# Reading a minibinder interface with a bacterial STAS/SEC14 domain protein

The target is a bacterial STAS/SEC14 domain-containing protein, or possibly one domain of it: MQGSVWVELSGGIVIARFRGEPTEALLRETQERVLVLLQDTTRRKVLYDALEMEPPSVELTLIQQQLSEEIHKIGVKVALLVPNSRLAYLSRLAFGAGNYRVFYNDLGEAIAWLMAD

The starting design is a 90-residue minibinder: SLAEARRKERRIIELAQIVAADLNRGRVTRRGERAAREIFRNLEEIIAIFDELPDDEGAETLERLERYLKDLFRRLREYRARARRAGLAQ

Co-folded model of the target and the binder:
Amino acid sequence: MQGSVWVELSGGIVIARFRGEPTEALLRETQERVLVLLQDTTRRKVLYDALEMEPPSVELTLIQQQLSEEIHKIGVKVALLVPNSRLAYLSRLAFGAGNYRVFYNDLGEAIAWLMAD
Amino acid sequence: SLAEARRKERRIIELAQIVAADLNRGRVTRRGERAAREIFRNLEEIIAIFDELPDDEGAETLERLERYLKDLFRRLREYRARARRAGLAQ
């Protein structure tokens, strides 16, 4: 399945929702759109919704780790919404240097955590 | 199996020493580039092994590997970018 992403600002949270097969180009596009939307809010909160994302390769995970460093430098709180242990593990590798938490199939818990300053 | 995953983990640690030596000397070599590729292959295989296991099995191995790999990934990205610029694709 060809990969896609929807990025929006909703309720002070930047939300990036992935579907299908991720690529380097898709990850870089997502990063640019997330950083732009973060300028439109003071909350510095991002949710990455990977429930419908096909598992990335290790190499793509390294690319996301590089991109995540930019997010960590500006103090953004990150929630990662994942469907299984494989994506949870890869997410921890990609985001583990920063203020993040992984949630299994529970959007409400992820939002609640993001909003708990 | 857990034994297979632990064997691949030990191999990753060995290979990482080769890459680290290159990086500490500010160079890339064919041996180091091969080592970097083998690290990725072994990690993909470990992840595939854990996809086939019950969710609670292997948690200790994954936690240990996670701590080790967070810093290694950043160094591997840098190393591979340098290797491409140096023309080791001959």
């Amino acid at each position: 399945m060809q990969g896609s992403v929807w990025v929006e600002l909703s309720g002070g949270i930047v939300i990036a929702r992935f579907r299908g097969e991720p690529t380097e180009a898709l990850l870089r596009e997502t990063q640019e759109r997330v950083l732009v939307l973060l300028q439109d809010t003071t909350r510095r909160k991002v949710l990455y919704d990977a429930l419908e994302m096909e598992p990335p390769s290790v190499e793509l995970t390294l690319i996301q780790q590089q991109l995540s460093e930019e997010i960590h430098k500006i103090g953004v709180k990150v929630a990662l919404l994942v469907p299984n242990s494989r994506l949870a593990y890869l997410s921890r590798l990609a985001f583990g240097a920063g203020n993040y938490r992984v949630f299994y199939n529970d959007l409400g818990e992820a939002i609640a955590w993001l909003m708990a300053d | 199996s857990l034994a297979e995953a632990r064997r691949k983990e030990r191999r990753i640690i060995e290979l990482a020493q080769i890459v680290a030596a290159d990086l500490n000397r500010g160079r890339v070599t064919r041996r180091g580039e091969r080592a970097a590729r083998e690290i990725f292959r072994n990690l993909e295989e470990i992840i595939a092994i854990f996809d086939e296991l019950p969710d609670d099995e292997g948690a200790e191995t994954l936690e240990r590997l996670e701590r080790y790999l967070k810093d290694l990934f950043r160094r591997l990205r840098e190393y591979r970018a340098r290797a491409r610029r140096a023309g080791l694709a001959q």

The site on the target is mostly helical. V58, L62, Y89, L90 and L93 offer hydrophobic surface, alongside acidic E59 and E69, polar Q65 and Q66, and basic R86 and R92. The starting binder meets it with helix 2 (F40, L43, E44, I47, D51) and helix 3 (L62, E66, L69, F73, R77, R80).

All structures and binding outcomes here are computed, and only experiments could confirm them. Mutations always refer to the binder, and each candidate is built on and compared with the incumbent, the best design so far.

## 1. I47Y and D51E

Were the binder to take on I47Y and D51E, the predicted result would be weaker binding. In helix 2, I47 rests against target R86 and Y89, while D51 forms a salt bridge with that arginine. The candidate cannot be placed reliably on the target. Tyrosine may be too bulky here, but its effect cannot be separated from that of the longer acid.

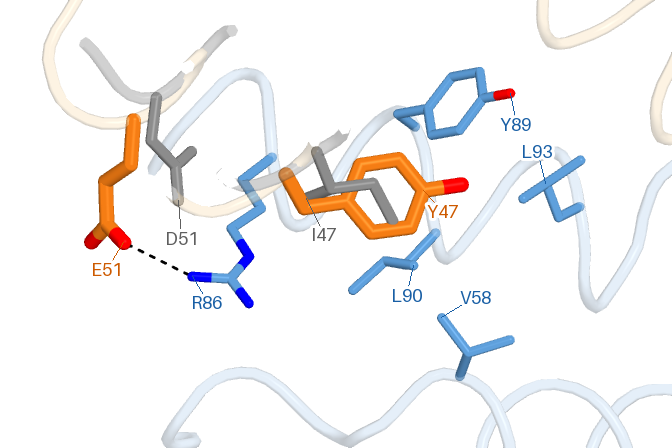
I47Y and D51E near target R86 and Y89, with old side chains gray, new ones orange and target residues blue. These views use one predicted model apiece and draw its polar contacts as dashes; the text counts only contacts that most of the models share.

## 2. E66D and R80E

The computed effect of E66D with R80E is a reduction in binding. Binder E66 lies against target R92 and L93, and binder R80 pairs with target E59. No dependable model of the new complex emerges. Reversing the charge at position 80 could repel E59, though the shorter side chain at 66 may also matter.

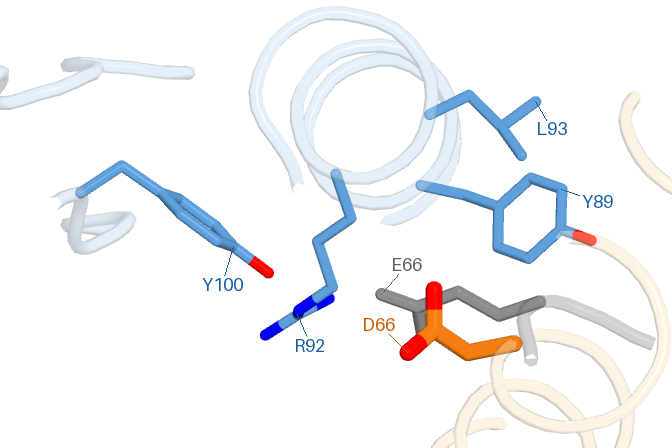
E66D beside target Y89, R92, L93 and Y100.

## 3. F40I

For F40I, the prediction is a large gain of affinity. The helix 2 phenylalanine touches target V58, E59 and L62, and isoleucine keeps the two hydrophobic partners. Elsewhere, binder L62 and E66 gain backbone hydrogen bonds to target Y89 and binder K70 bonds to target Y100, although binder I47 leaves Y89. The smaller side chain plausibly lets helix 3 settle more favorably. This candidate becomes the incumbent.

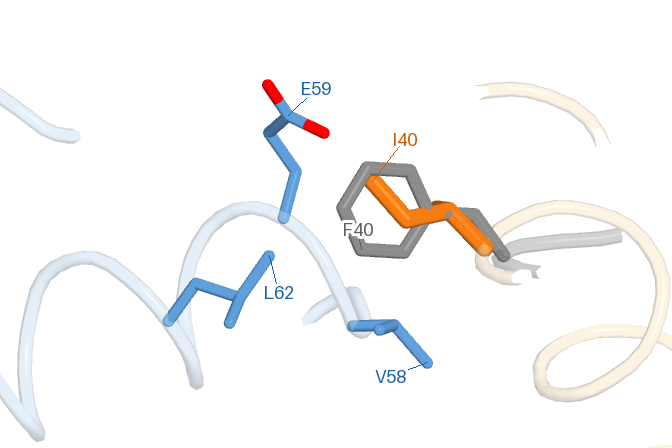
F40I with target V58, E59 and L62.

## 4. L65M

Introducing L65M sharply decreases predicted affinity. Leucine and methionine alike only graze target Y89 from this helix 3 position, but binder E66 loses its backbone hydrogen bond to that tyrosine. The direct contacts explain little; flexible methionine may disturb the binder's own packing.

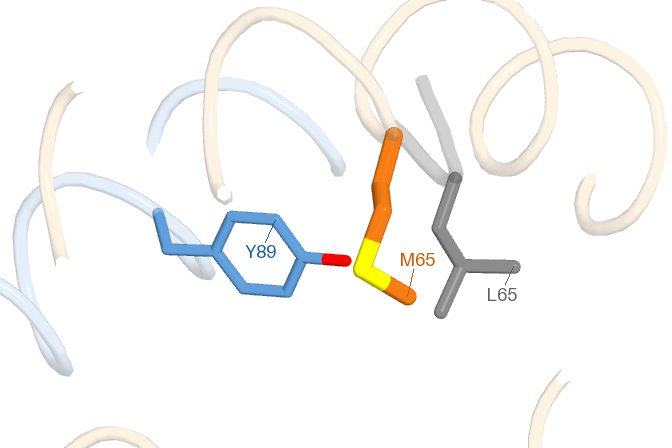
L65M next to target Y89.

## 5. F50V and D51K

With F50V and D51K, modelled affinity appears lower than the incumbent's. Neither residue at binder position 50 holds a steady contact with the target. Lysine at 51 gives up the aspartate's packing and salt bridge with target R86, and binder E44 leaves target S57. Placing a positive charge near arginine is a plausible cost, as is valine's poor fit to a helix.

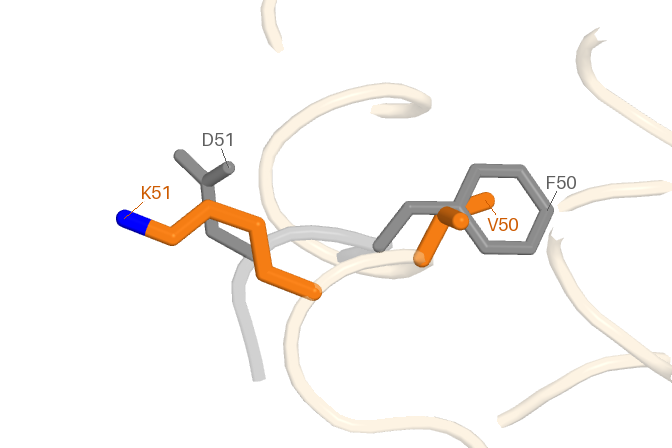
F50V and D51K, with the old binder overlaid on the new pose and no target residue close enough to draw.

## 6. D51W and E66T

In the candidate carrying D51W and E66T, the binder's predicted hold is much weaker. The incumbent's D51 and E66 form salt bridges with target R86 and R92, respectively, and E66 also engages target Y89. Removing both acids could undermine binding to this basic patch, but the new placement is too uncertain to show what either replacement does.

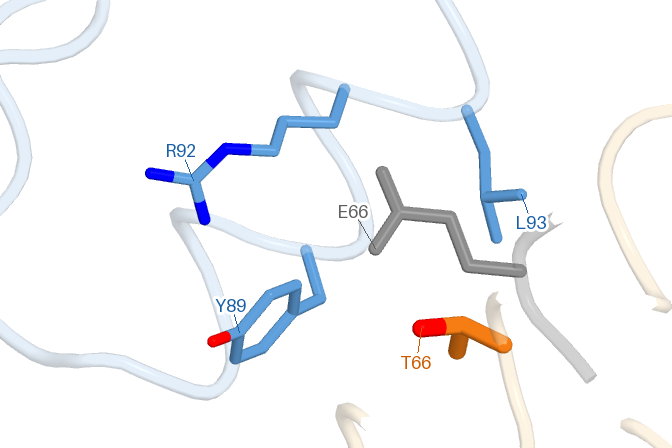
E66T near target Y89, R92 and L93.

## 7. K70F and A83R

Adopting K70F and A83R would be expected to weaken binding. In helix 3, phenylalanine trades the lysine's hydrogen bond to target Y100 for added packing on target Q65, L93 and A97. Binder E66 loses its bond to target Y89, and binder L69 leaves target L93. Position 83 has no lasting target contact either way. The added packing apparently fails to offset the losses.

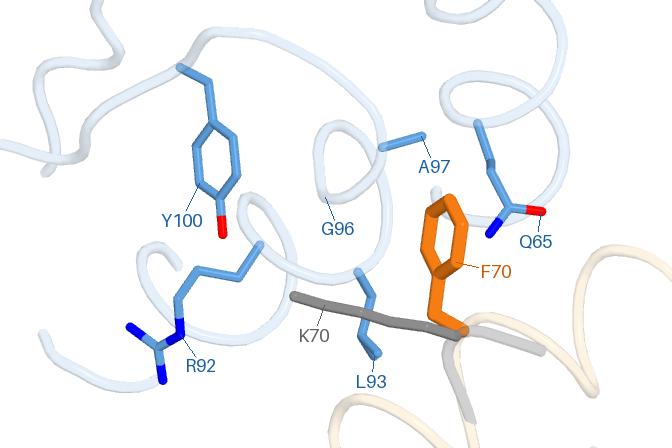
K70F among target Q65, L93, G96, A97 and Y100.

## 8. D51A and L62I

Judged against the incumbent, the computed effect of D51A with L62I is an improvement. Alanine still touches target R86, without the salt bridge. Binder I62 loses the leucine's backbone hydrogen bond to target Y89, but extends its packing from Y89 to R92 and L93.

The binder shifts, so that its E44 pairs with target R86 and its I47 returns to target Y89. An acid at 51 thus seems dispensable, although neither mutation can claim the gain alone. Both are carried forward.

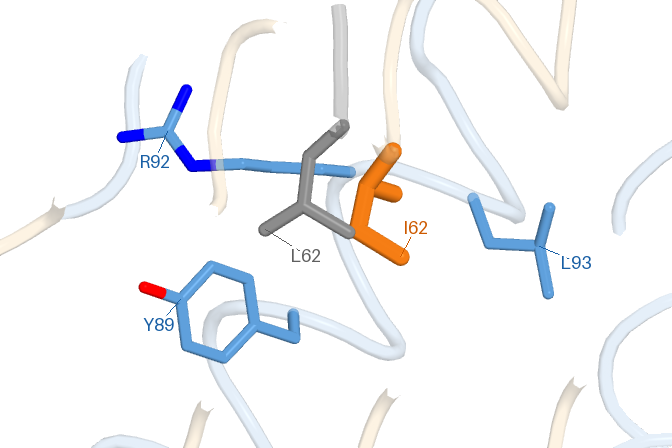
L62I against target Y89, R92 and L93, with the old binder overlaid on the new pose.

## 9. I47V

For I47V, the predicted outcome is a large loss of affinity. Valine keeps the isoleucine's partners, target Y89 and L90, and adds R86. However, the binder moves, breaking the salt bridges from its E44 and D56 to target R86 and R92, and the backbone bond from its E57 to Y89. Isoleucine's extra carbon may set the spacing those interactions need.

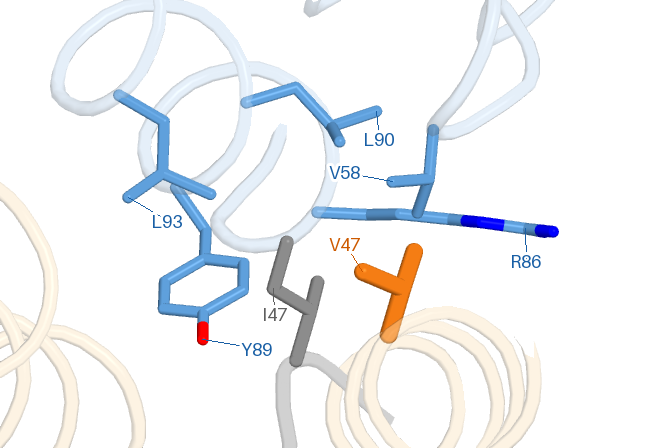
I47V with target R86, Y89 and L90.

## 10. I40W

Introducing I40W greatly decreases computed affinity. Binder I40 sits against target V58 and E59, whereas the tryptophan candidate finds no convincing placement. Since isoleucine also outperforms phenylalanine, this spot probably has little room for an aromatic ring.

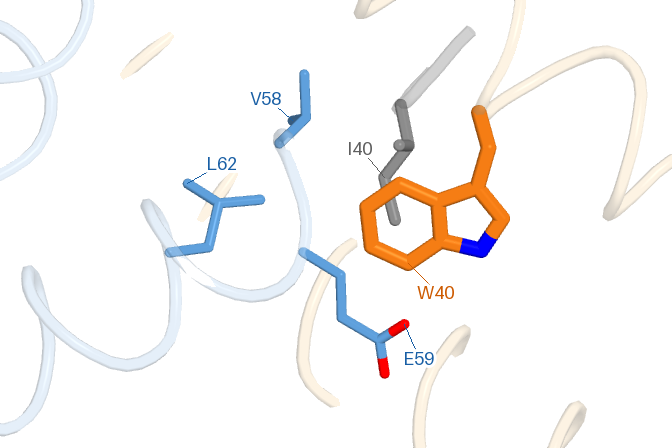
I40W beside target V58, E59 and L62.

## 11. P54S and D56E

With P54S and D56E, predicted affinity is far lower than the incumbent's. Both lie in the binder loop between helices 2 and 3. Position 54 has no stable target contact before or after, while E56 loses the aspartate's salt bridge to target R92. The pose shifts, and binder E57 and G58 lose their backbone bonds to target Y89. Either removing the rigid proline or lengthening the acid could reshape the loop.

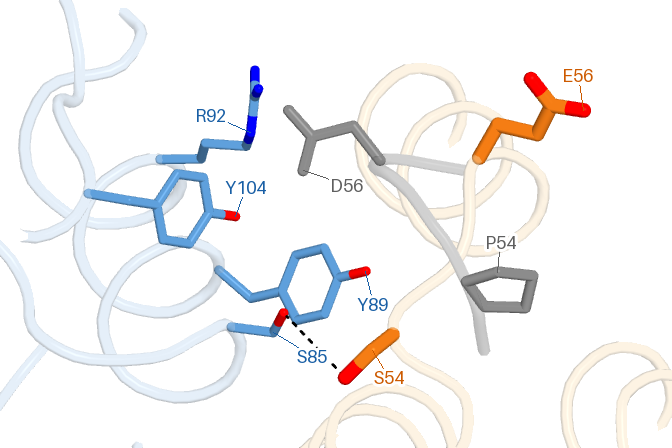
P54S and D56E near target Y89, R92 and Y104.

## 12. I62Y and F73L

In the candidate with I62Y and F73L, the modelled hold on the target is weaker. Binder Y62 hydrogen-bonds to the backbone of target Y89 but no longer packs against R92. Binder L73 keeps target L62 and adds L93. Despite other new contacts, the salt bridges of binder E44 and D56 disappear, as does the packing of binder I47 on Y89. These losses may outweigh the gains.

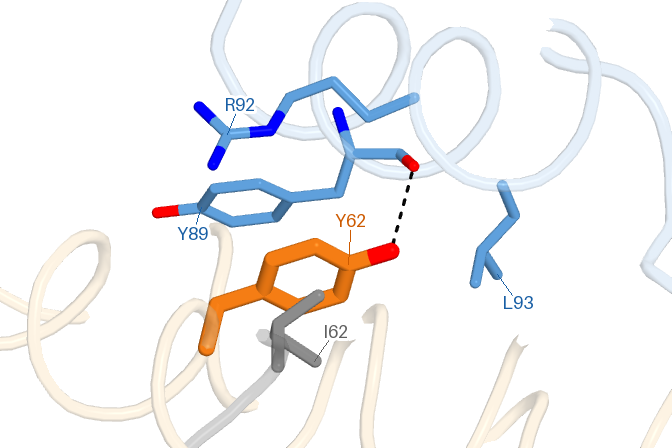
I62Y with target Y89, R92 and L93, the old binder overlaid on the new pose.

## 13. E44W

Were the binder to take on E44W, predicted binding would fall steeply. The glutamate hydrogen-bonds to the backbone of target V58 and pairs with target R86. Tryptophan touches both and target L90, but makes neither polar interaction, and binder E57 loses its bond to target Y89. A carboxylate suits exposed backbone NH groups near the start of a helix, which may be why bulk is a poor substitute.

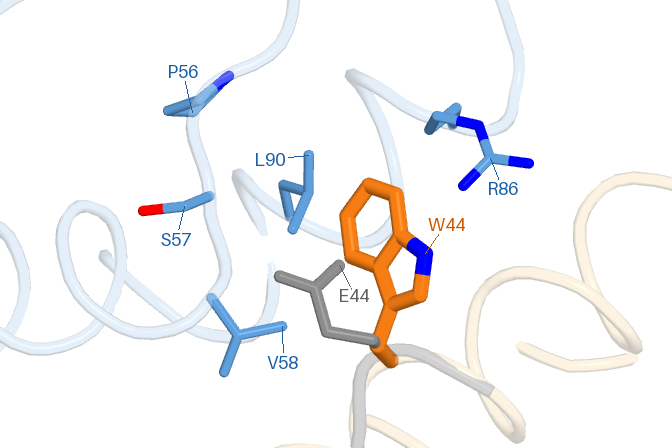
E44W among target S57, V58, R86 and L90.

## 14. E57L

The computed effect of E57L is a large reduction in binding. At the start of helix 3, the backbone of E57 hydrogen-bonds to target Y89; leucine makes no persistent contact. Binder G58 and I47 also let go of Y89, and binder D56 of target R92. Because glutamate is favorable at a helix's first turn, it may help position this whole segment.

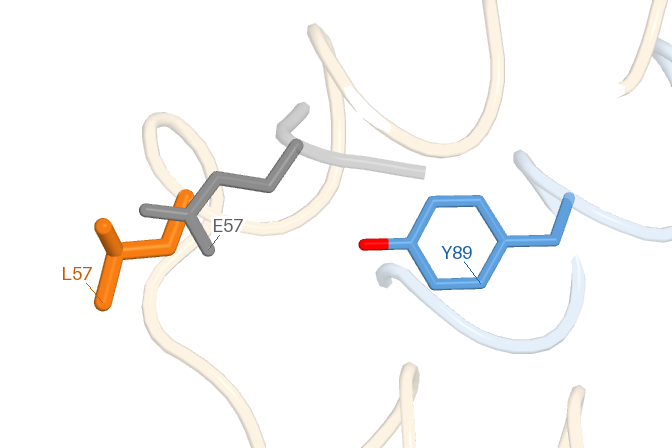
E57L beside target Y89.

## 15. E66A and R77F

For E66A with R77F, the prediction is a gain of affinity. Alanine keeps target L93, leaves G96 and gains a backbone hydrogen bond to Q65. Phenylalanine gives up the arginine's hydrogen bond to target Q66 but spreads across target L62, I63 and Q66. Binder E63 and K70 gain contacts, while binder E44 loses its salt bridge.

A small residue at 66 may let helix 3 approach while the ring covers hydrophobic surface, though their contributions are not separated. The pair joins the incumbent.

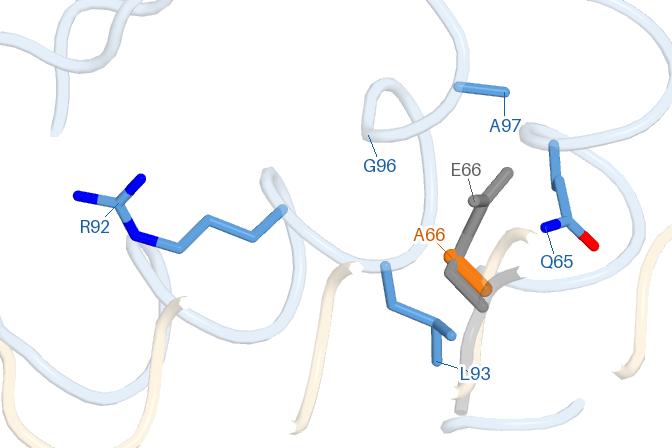
E66A near target Q65, L93 and G96.

## 16. D56E

Introducing D56E alone leaves predicted affinity about the same, so the incumbent stays. Either acid pairs with target R92 and hydrogen-bonds to target Y104, and glutamate also rests against Y104. This casts suspicion on P54S in candidate 11, although the surrounding design has since changed.

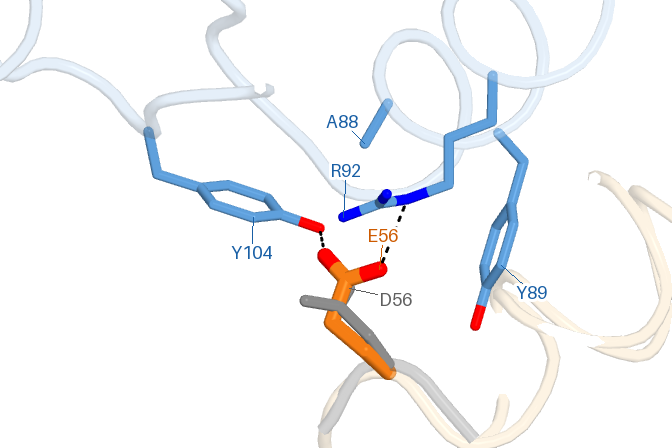
D56E with target Y89, R92 and Y104.

## What the target wants from a binder

The best design is candidate 15, carrying F40I, D51A, L62I, E66A and R77F: SLAEARRKERRIIELAQIVAADLNRGRVTRRGERAAREIIRNLEEIIAIFAELPDDEGAETIERLARYLKDLFRRLFEYRARARRAGLAQ

Its interface is modelled with confidence, and its predicted binding is far better than that of the start.

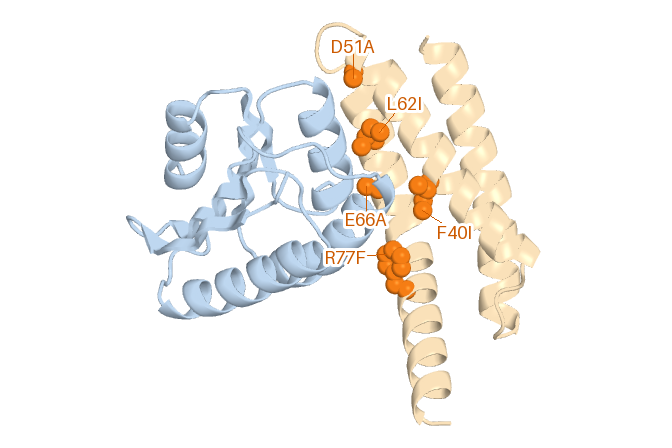
The final complex, with the target pale blue, the binder pale orange and side chains that differ from the start as orange spheres.

On binder helix 2, the predictions favor isoleucine at 40 against target V58, isoleucine at 47 against target Y89 and L90, and glutamate at 44 to bond with the V58 backbone. Alanine suffices at 51. Around the loop, they favor an acid at 56 for target R92 and Y104, keeping binder E57 and G58 for backbone bonds to Y89, and probably keeping binder P54.

Along helix 3, the favored combination has isoleucine at 62 and alanine at 66 over target L93, leucine retained at 65, and phenylalanine at 77 over target L62 and I63. Binder E63, K70 and R80 supply charges complementary to target R92, E69 and E59, respectively.

The predictions argue against aromatics at 40, shortening the side chain at 47, and hydrophobic replacements at 44 or 57. Extra packing tends not to pay when it displaces the polar contacts around the binder's loop and the start of helix 3.